# Mutating a nanobody against a Brucella phage tail assembly protein

The target is a phage tail assembly protein from Brucella.

Target sequence, possibly a single domain: MAWKTVTHALKYPVNAGGATISAIVLREPDVDALEAIEDLGIVPGETLKVRQIRGIILALSDQPDTVIGKLHRSDLSELGNLLAPLLSAEEVSAVV

Starting nanobody, numbered sequentially along the chain: EVQLVESGGGLVQAGGSLRLSCVASGITISDDLMAWYRQPPGNERDWVATIWGDSTQYADSVKGRFTVSRDNAKNTLYLQMNSLEPEDTATYYCWDLSSFIWGQGTLVTVSS

Predicted structure:
Amino acid sequence: MAWKTVTHALKYPVNAGGATISAIVLREPDVDALEAIEDLGIVPGETLKVRQIRGIILALSDQPDTVIGKLHRSDLSELGNLLAPLLSAEEVSAVV
Amino acid sequence: EVQLVESGGGLVQAGGSLRLSCVASGITISDDLMAWYRQPPGNERDWVATIWGDSTQYADSVKGRFTVSRDNAKNTLYLQMNSLEPEDTATYYCWDLSSFIWGQGTLVTVSS
């Protein structure tokens, strides 16, 4: 069974390392990605820093930090929109 | 201890309006990245709208009809839905990035 991925076509492509990057693929996290996300020090209820959002996207991304760090803010926001299906467990509590 | 609780769903005629609320407890949601998603019957959860600080973004299917907003004093995220269509029928969920939690959802049914 293939791991879930989502692809975002960049509104503002990034030039890095002699290549033009026009899309970012995000994927379900492996253990290394989960550890990287934990290392960002996200505290429930505290306002997320741009550095923390960048770190989550980097951990799930097919692209290196040099590309993620050059993203336009609107593309960063769009990538943020895609995080929930990749990061949340689909467990429905029957307790109401 | 941390919860998101959606409310405001219900049955509405096409062309009508609803305002959904998502009340957070156990966390403060100001300036956090939060989103609304919806799951139509028999389909996967689809993104609807995101708010992050002052920035908002919307899915093409809801632009001009839906507005996301936040009341920091009430620790509440809102989704104002206007000009509702039967295709908007879904369970609507709010989601908060910093806590990685979903609410339990509120059902919106739009009849013709």

Nothing here is measured in a lab: every structure and every effect is a computed prediction.

## Trial 1: L to R at position 33, Q to A at position 57

This pair is computed to be unfavorable relative to the starting nanobody, which remains the parent. L33 in CDR1 grazes target I53 and G80, while Q57 in CDR2 skims the target helix around N81. The variant cannot be placed reliably, but a charged arginine may sit poorly beside the target's nonpolar I53.

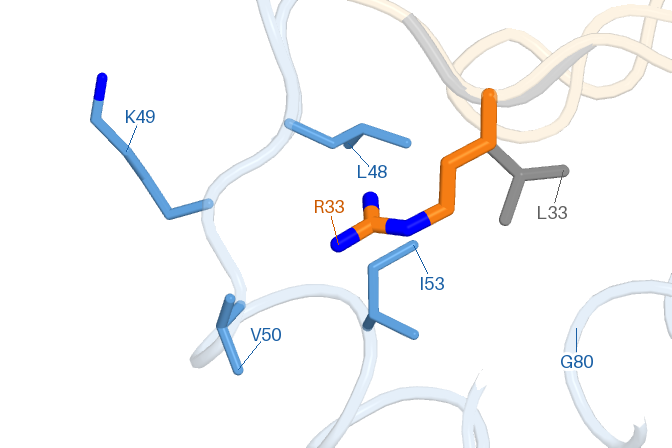
L to R at position 33, overlaid on the parent's pose near target I53 and G80, with the old side chain gray, the new one orange and target residues blue. Throughout, dashed lines are the polar contacts of just the one model drawn; some don't hold up in repeat predictions, and the text doesn't count them.

## Trial 2: T to R at position 28, S to Y at position 30, L to S at position 97

The predicted effect is negative. In CDR1, T28 and S30 contribute little contact, whereas L97 in CDR3 nestles against target L48, I53 and L83. A small, polar serine would cover that hydrophobic patch poorly. This is a plausible cause, though three simultaneous mutations and an uncertain pose leave it open.

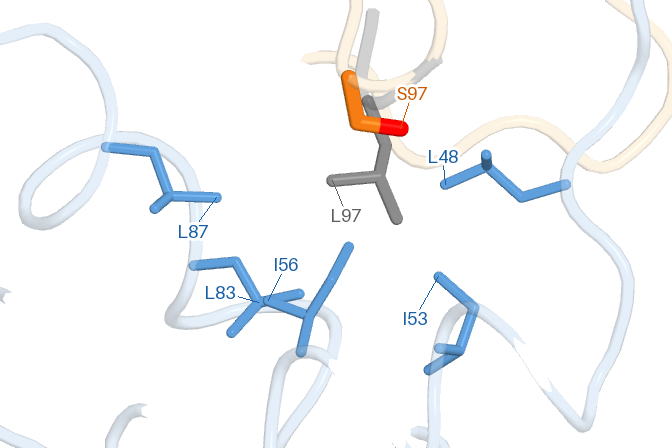
L to S at position 97, with target L48, I53 and L83.

## Trial 3: S to F at position 30, T to S at position 50, S to A at position 98

These mutations are predicted to be neutral and are not kept. F30 only brushes target T47, and S50 in CDR2 still hydrogen-bonds to target N81, through that residue's backbone. In CDR3, A98 stays against target L48 but lacks the serine's bond to the target G45 backbone, and L97 loses target I53. Small side chains appear tolerable at positions 50 and 98.

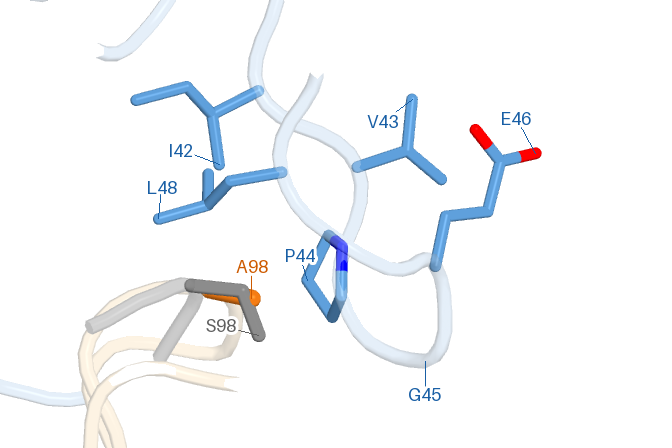
S to A at position 98, with target G45 and L48.

## Trial 4: T to K at position 28, S to N at position 30

The computed effect is negligible, so the parent stays. K28 grazes target G45 just as threonine does, while N30 gives CDR1 a new hydrogen bond to the same residue's backbone. An exposed bond may gain little because it replaces bonds to water.

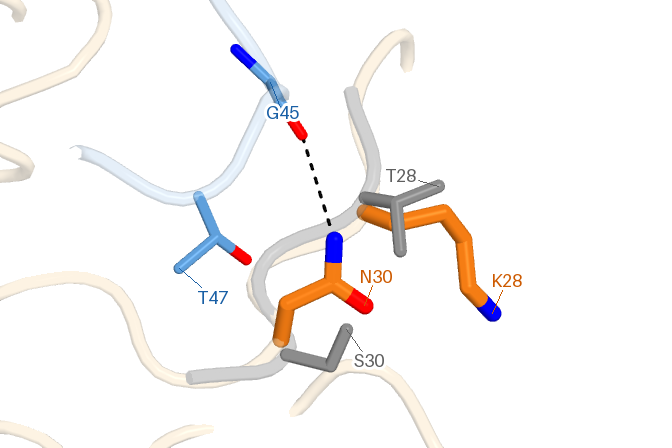
T to K at position 28 and S to N at position 30, with target G45 and T47.

## Trial 5: I to F at position 27, S to H at position 99

Together these are predicted to destabilize the complex. In the parent, I27 in CDR1 rests on target P44 and G45, and S99 in CDR3 meets the same proline. Two rings might crowd this loop, although there is no dependable pose to confirm it.

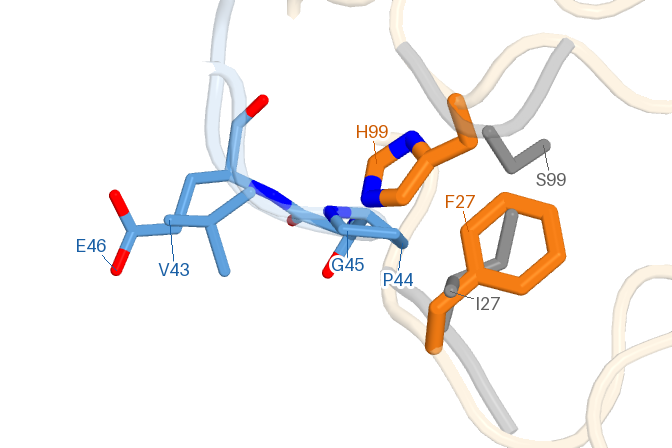
I to F at position 27 and S to H at position 99, overlaid on the parent's pose near target P44 and G45.

## Trial 6: D to R at position 32, T to L at position 50

The combination is predicted to be deleterious, and its placement is uncertain. The parent's D32 in CDR1 lies at the edge of target L48, and T50 both packs against and hydrogen-bonds to target N81. Leucine lacks the hydroxyl for that bond, and arginine adds length and reverses a charge, so either could be responsible.

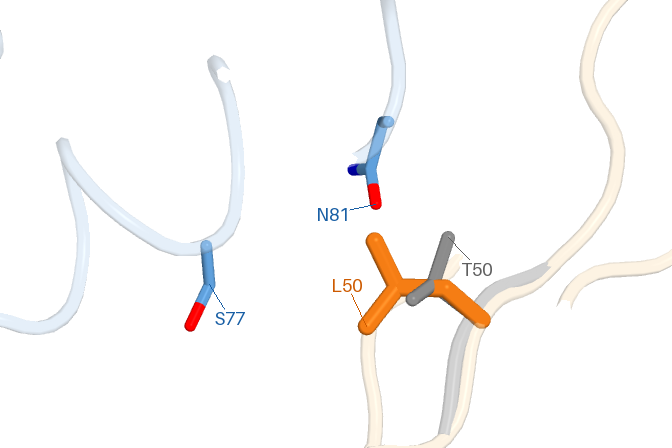
T to L at position 50, overlaid on the parent's pose near target S77 and N81.

## Trial 7: D to N at position 32, S to G at position 55

This pair is computed to be strongly favorable, and the variant becomes the parent. Where D32 hardly reaches target L48, N32 packs against it and hydrogen-bonds to its backbone. The neighboring D31 gains a hydrogen bond to target T47 and a backbone-to-backbone bond with target L48. In CDR2, G55 edges up to target S77 and N81, where serine has no lasting contact.

The pose also shifts: framework Y37 moves its hydrogen bond from the backbone of target N81 to that of A84, and framework W47 leaves target N81. Asparagine can donate hydrogen bonds that aspartate cannot, and glycine may let CDR2 approach the helix, so both could contribute.

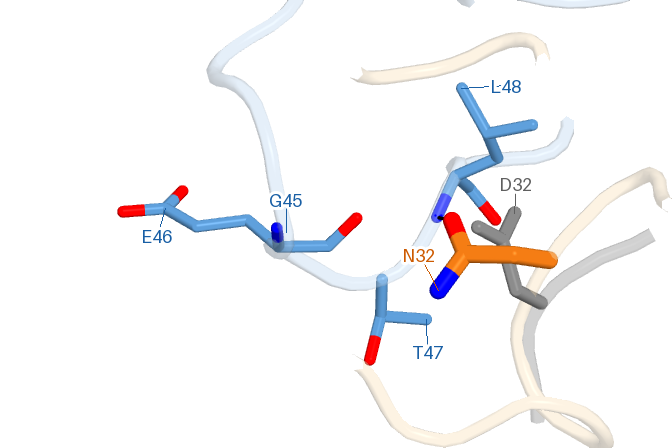
D to N at position 32, with target T47 and L48.

## Trial 8: T to A at position 50, Q to H at position 57, S to F at position 98

The predicted effect is strongly negative. In the parent, T50 lies against target N81, Q57 against target N81 and L82, and S98 against target L48 while bonding to the target G45 backbone. No reliable pose emerges, but phenylalanine may be too large for the serine's niche.

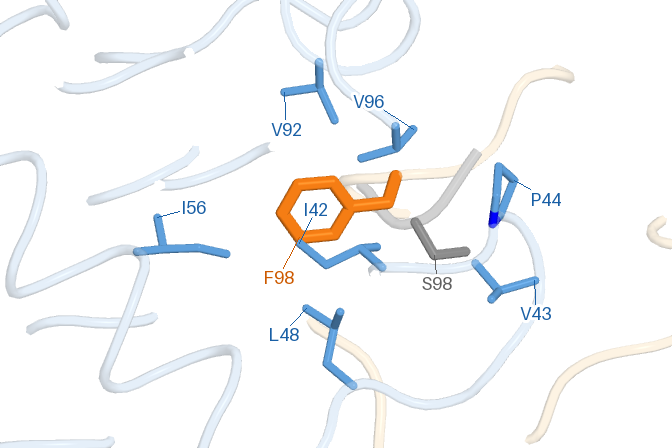
S to F at position 98, with target I42, P44 and L48.

## Trial 9: D to L at position 54, G to R at position 55

These CDR2 mutations are predicted to destabilize the complex greatly. L54 gives up the aspartate's faint contact with target R73, and R55 brings a positive charge close to that same arginine. The pose shifts, and the nanobody's D31 loses both bonds to the target loop. Charge repulsion and added bulk are likely contributors.

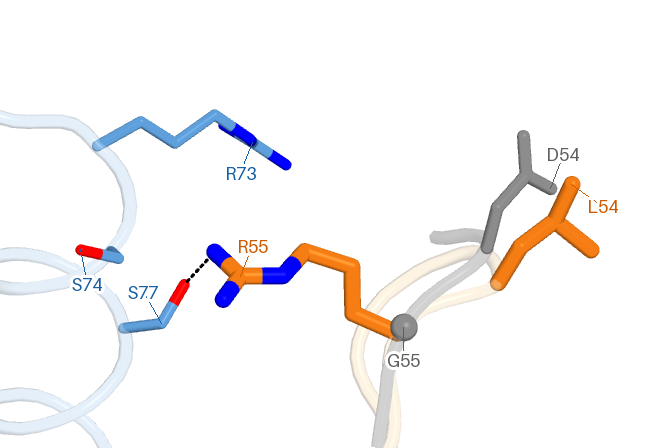
D to L at position 54 and G to R at position 55, with the parent overlaid on the new pose near target R73 and S77.

## Trial 10: N to L at position 32, F to Y at position 100

The result is computed to be unfavorable. L32 settles on target G45 and E46 in place of L48, and the loop hydrogen bonds made by N32 and D31 disappear. In CDR3, F100 packs against target L87, V92 and S93, whereas Y100 merely brushes the leucine. Lost polar bonding and lost packing may both matter.

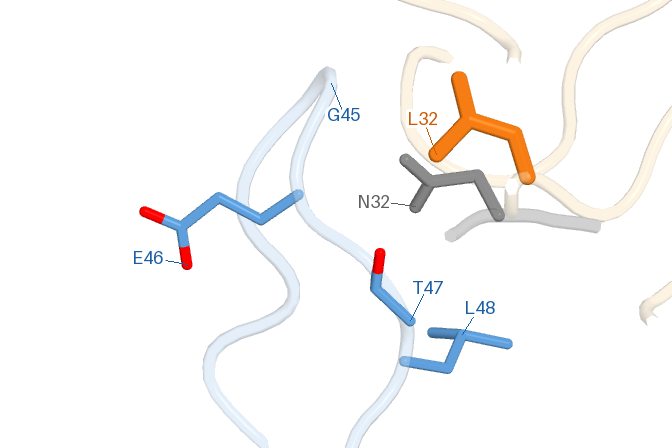
N to L at position 32, with target G45, E46 and L48.

## Trial 11: N to E at position 32, G to W at position 55

This variant is predicted to be highly deleterious. Glutamate puts a longer, charged side chain where N32 bonds to the target L48 backbone, and tryptophan needs far more room than G55 beside target S77 and N81. Either could disrupt binding in the model, which gives no trustworthy pose.

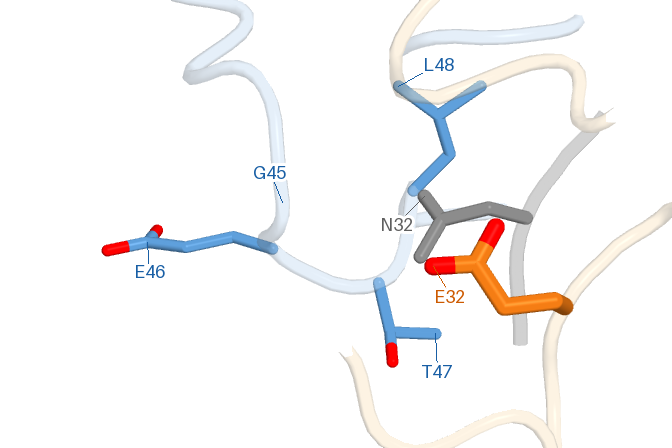
N to E at position 32, with target E46, T47 and L48.

## Trial 12: W to F at position 52, G to L at position 55, S to G at position 98

A large negative effect is predicted, with the pose left unresolved. The parent's W52 in CDR2 spans target I53, L76, S77 and G80, a surface that phenylalanine would probably cover less fully. Leucine also adds bulk beside the target helix, and G98 has no hydroxyl to offer target G45.

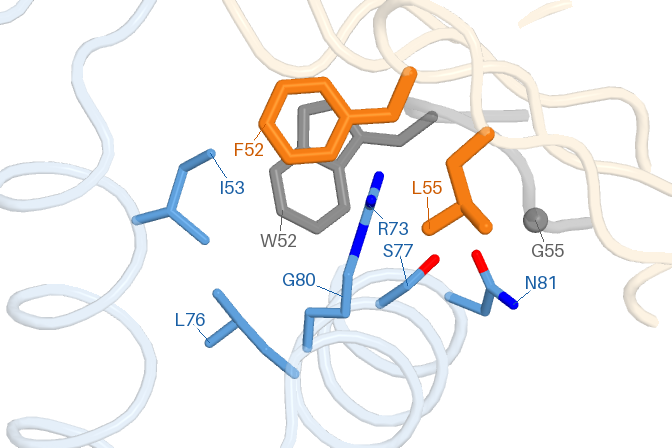
W to F at position 52 and G to L at position 55, with target I53, L76, S77 and N81.

## Trial 13: G to S at position 55, F to Y at position 100

The pair is computed to be strongly unfavorable. S55 loses the glycine's light contact with the helix. Y100 retains target L87 and makes a backbone hydrogen bond to target S88, but leaves V92 and S93. The pose regains contacts of the starting design, while D31 and N32 lose their bonds to target L48. This suggests that N32 needs G55 alongside it, though the tyrosine clouds the comparison.

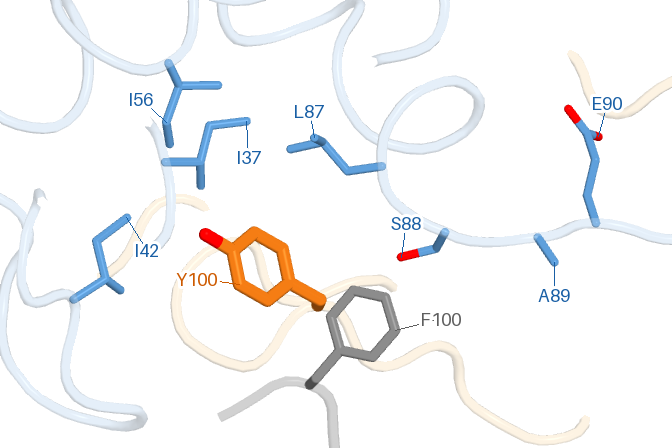
F to Y at position 100, with target I42, L87 and S88.

## Trial 14: G to K at position 26, F to L at position 100

These mutations are predicted to destabilize the complex severely. K26 in CDR1 grazes target G45, as glycine does. L100 loses the phenylalanine's packing on target L87, V92 and S93, keeping only a glancing contact with the last. The missing ring seems the likelier cause.

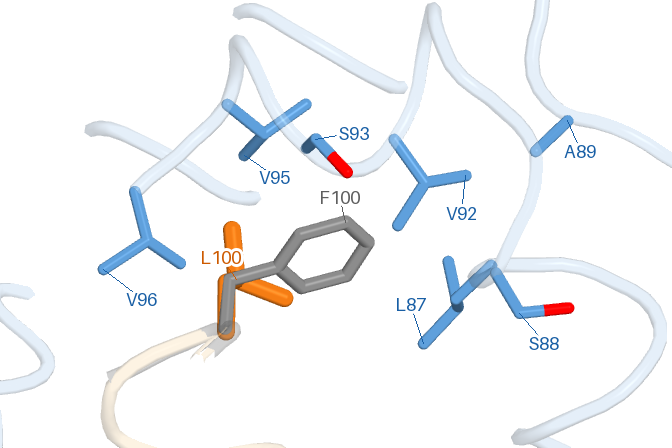
F to L at position 100, with target L87, V92 and S93.

## Trial 15: G to E at position 26, I to L at position 51, Q to R at position 57

The set is predicted to be highly deleterious. Like the residues they replace, E26 skims target G45, L51 in CDR2 skims target N81, and R57 lies against target N81 and L82. The contacts do not explain the loss.

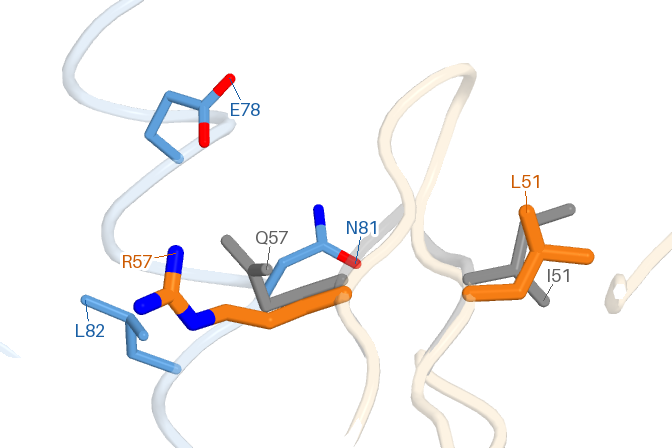
I to L at position 51 and Q to R at position 57, with target E78, N81 and L82.

## Trial 16: D to M at position 31, T to S at position 50

This pair is predicted to be beneficial, and both mutations are carried forward. M31 gives up a hydrogen bond to target T47 but still packs there and keeps its backbone bond with target L48. S50 stays against target N81, while the backbones of I51 and G55 gain bonds to that residue, and G55 also to target S77. Removing threonine's methyl group may let CDR2 sit closer.

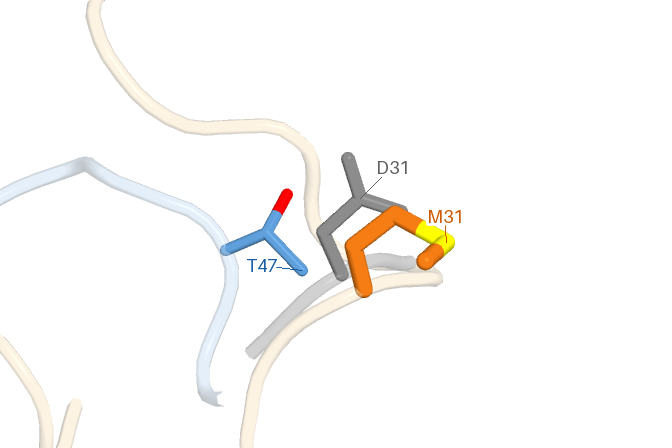
D to M at position 31, with target T47.

## Trial 17: S to E at position 30, D to G at position 54, I to N at position 101

The predicted effect is positive, and all three mutations are kept. Positions 30 in CDR1 and 101 in CDR3 make no persistent contact before or after. G54 trades the parent's salt bridge with target R73 for a light touch on target S77. Elsewhere, N32 gains a bond to the target E46 backbone and packing on L48, and L33 settles on target G80. A more flexible CDR2 may improve the fit, but no mutation is isolated.

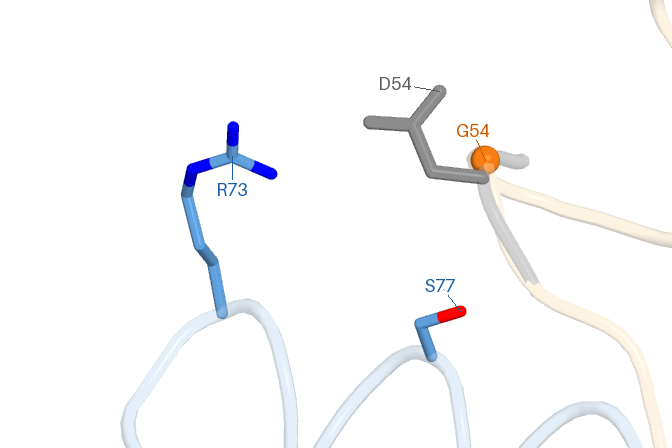
D to G at position 54, with target R73 and S77.

## What this target wants from a binder

The best design comes from trial 17 and is computed to be far more favorable than the start, with a confidently predicted interface. It carries E30, M31, N32, S50, G54, G55 and N101.

Final sequence: EVQLVESGGGLVQAGGSLRLSCVASGITIEMNLMAWYRQPPGNERDWVASIWGGGTQYADSVKGRFTVSRDNAKNTLYLQMNSLEPEDTATYYCWDLSSFNWGQGTLVTVSS

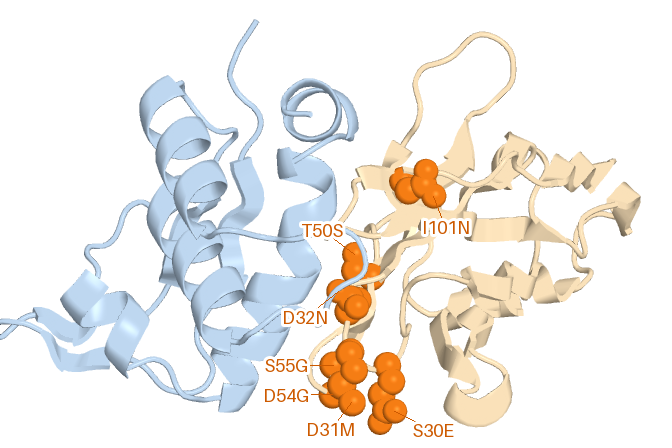
The final complex, with the target pale blue, the nanobody pale orange and side chains that differ from the start as orange spheres.

Along the target loop from P44 to L48, the predictions favor hydrogen bonds to the backbone. The nanobody supplies them through the main chain at position 31, a neutral amide at 32 and a small serine at 98.

Against the target helix around S77 and N81, they favor a compact CDR2, with serine at 50 and glycines at 54 and 55, so that its backbone can bond directly. W52 provides broad aromatic packing, and Q57 adds a hydrogen bond to target E78. Farther along, the nanobody's Y37 and W95 cover target A84, hydrophobic L97 meets target L48, I56 and L83, and F100 rests on target L87.

Every mutation is tested in combination, so the warnings are tentative. The predictions favor avoiding any side chain at position 55, charge or leucine at 32, rings at 98 and 99, a small polar residue at 97, and replacements for W52 or F100.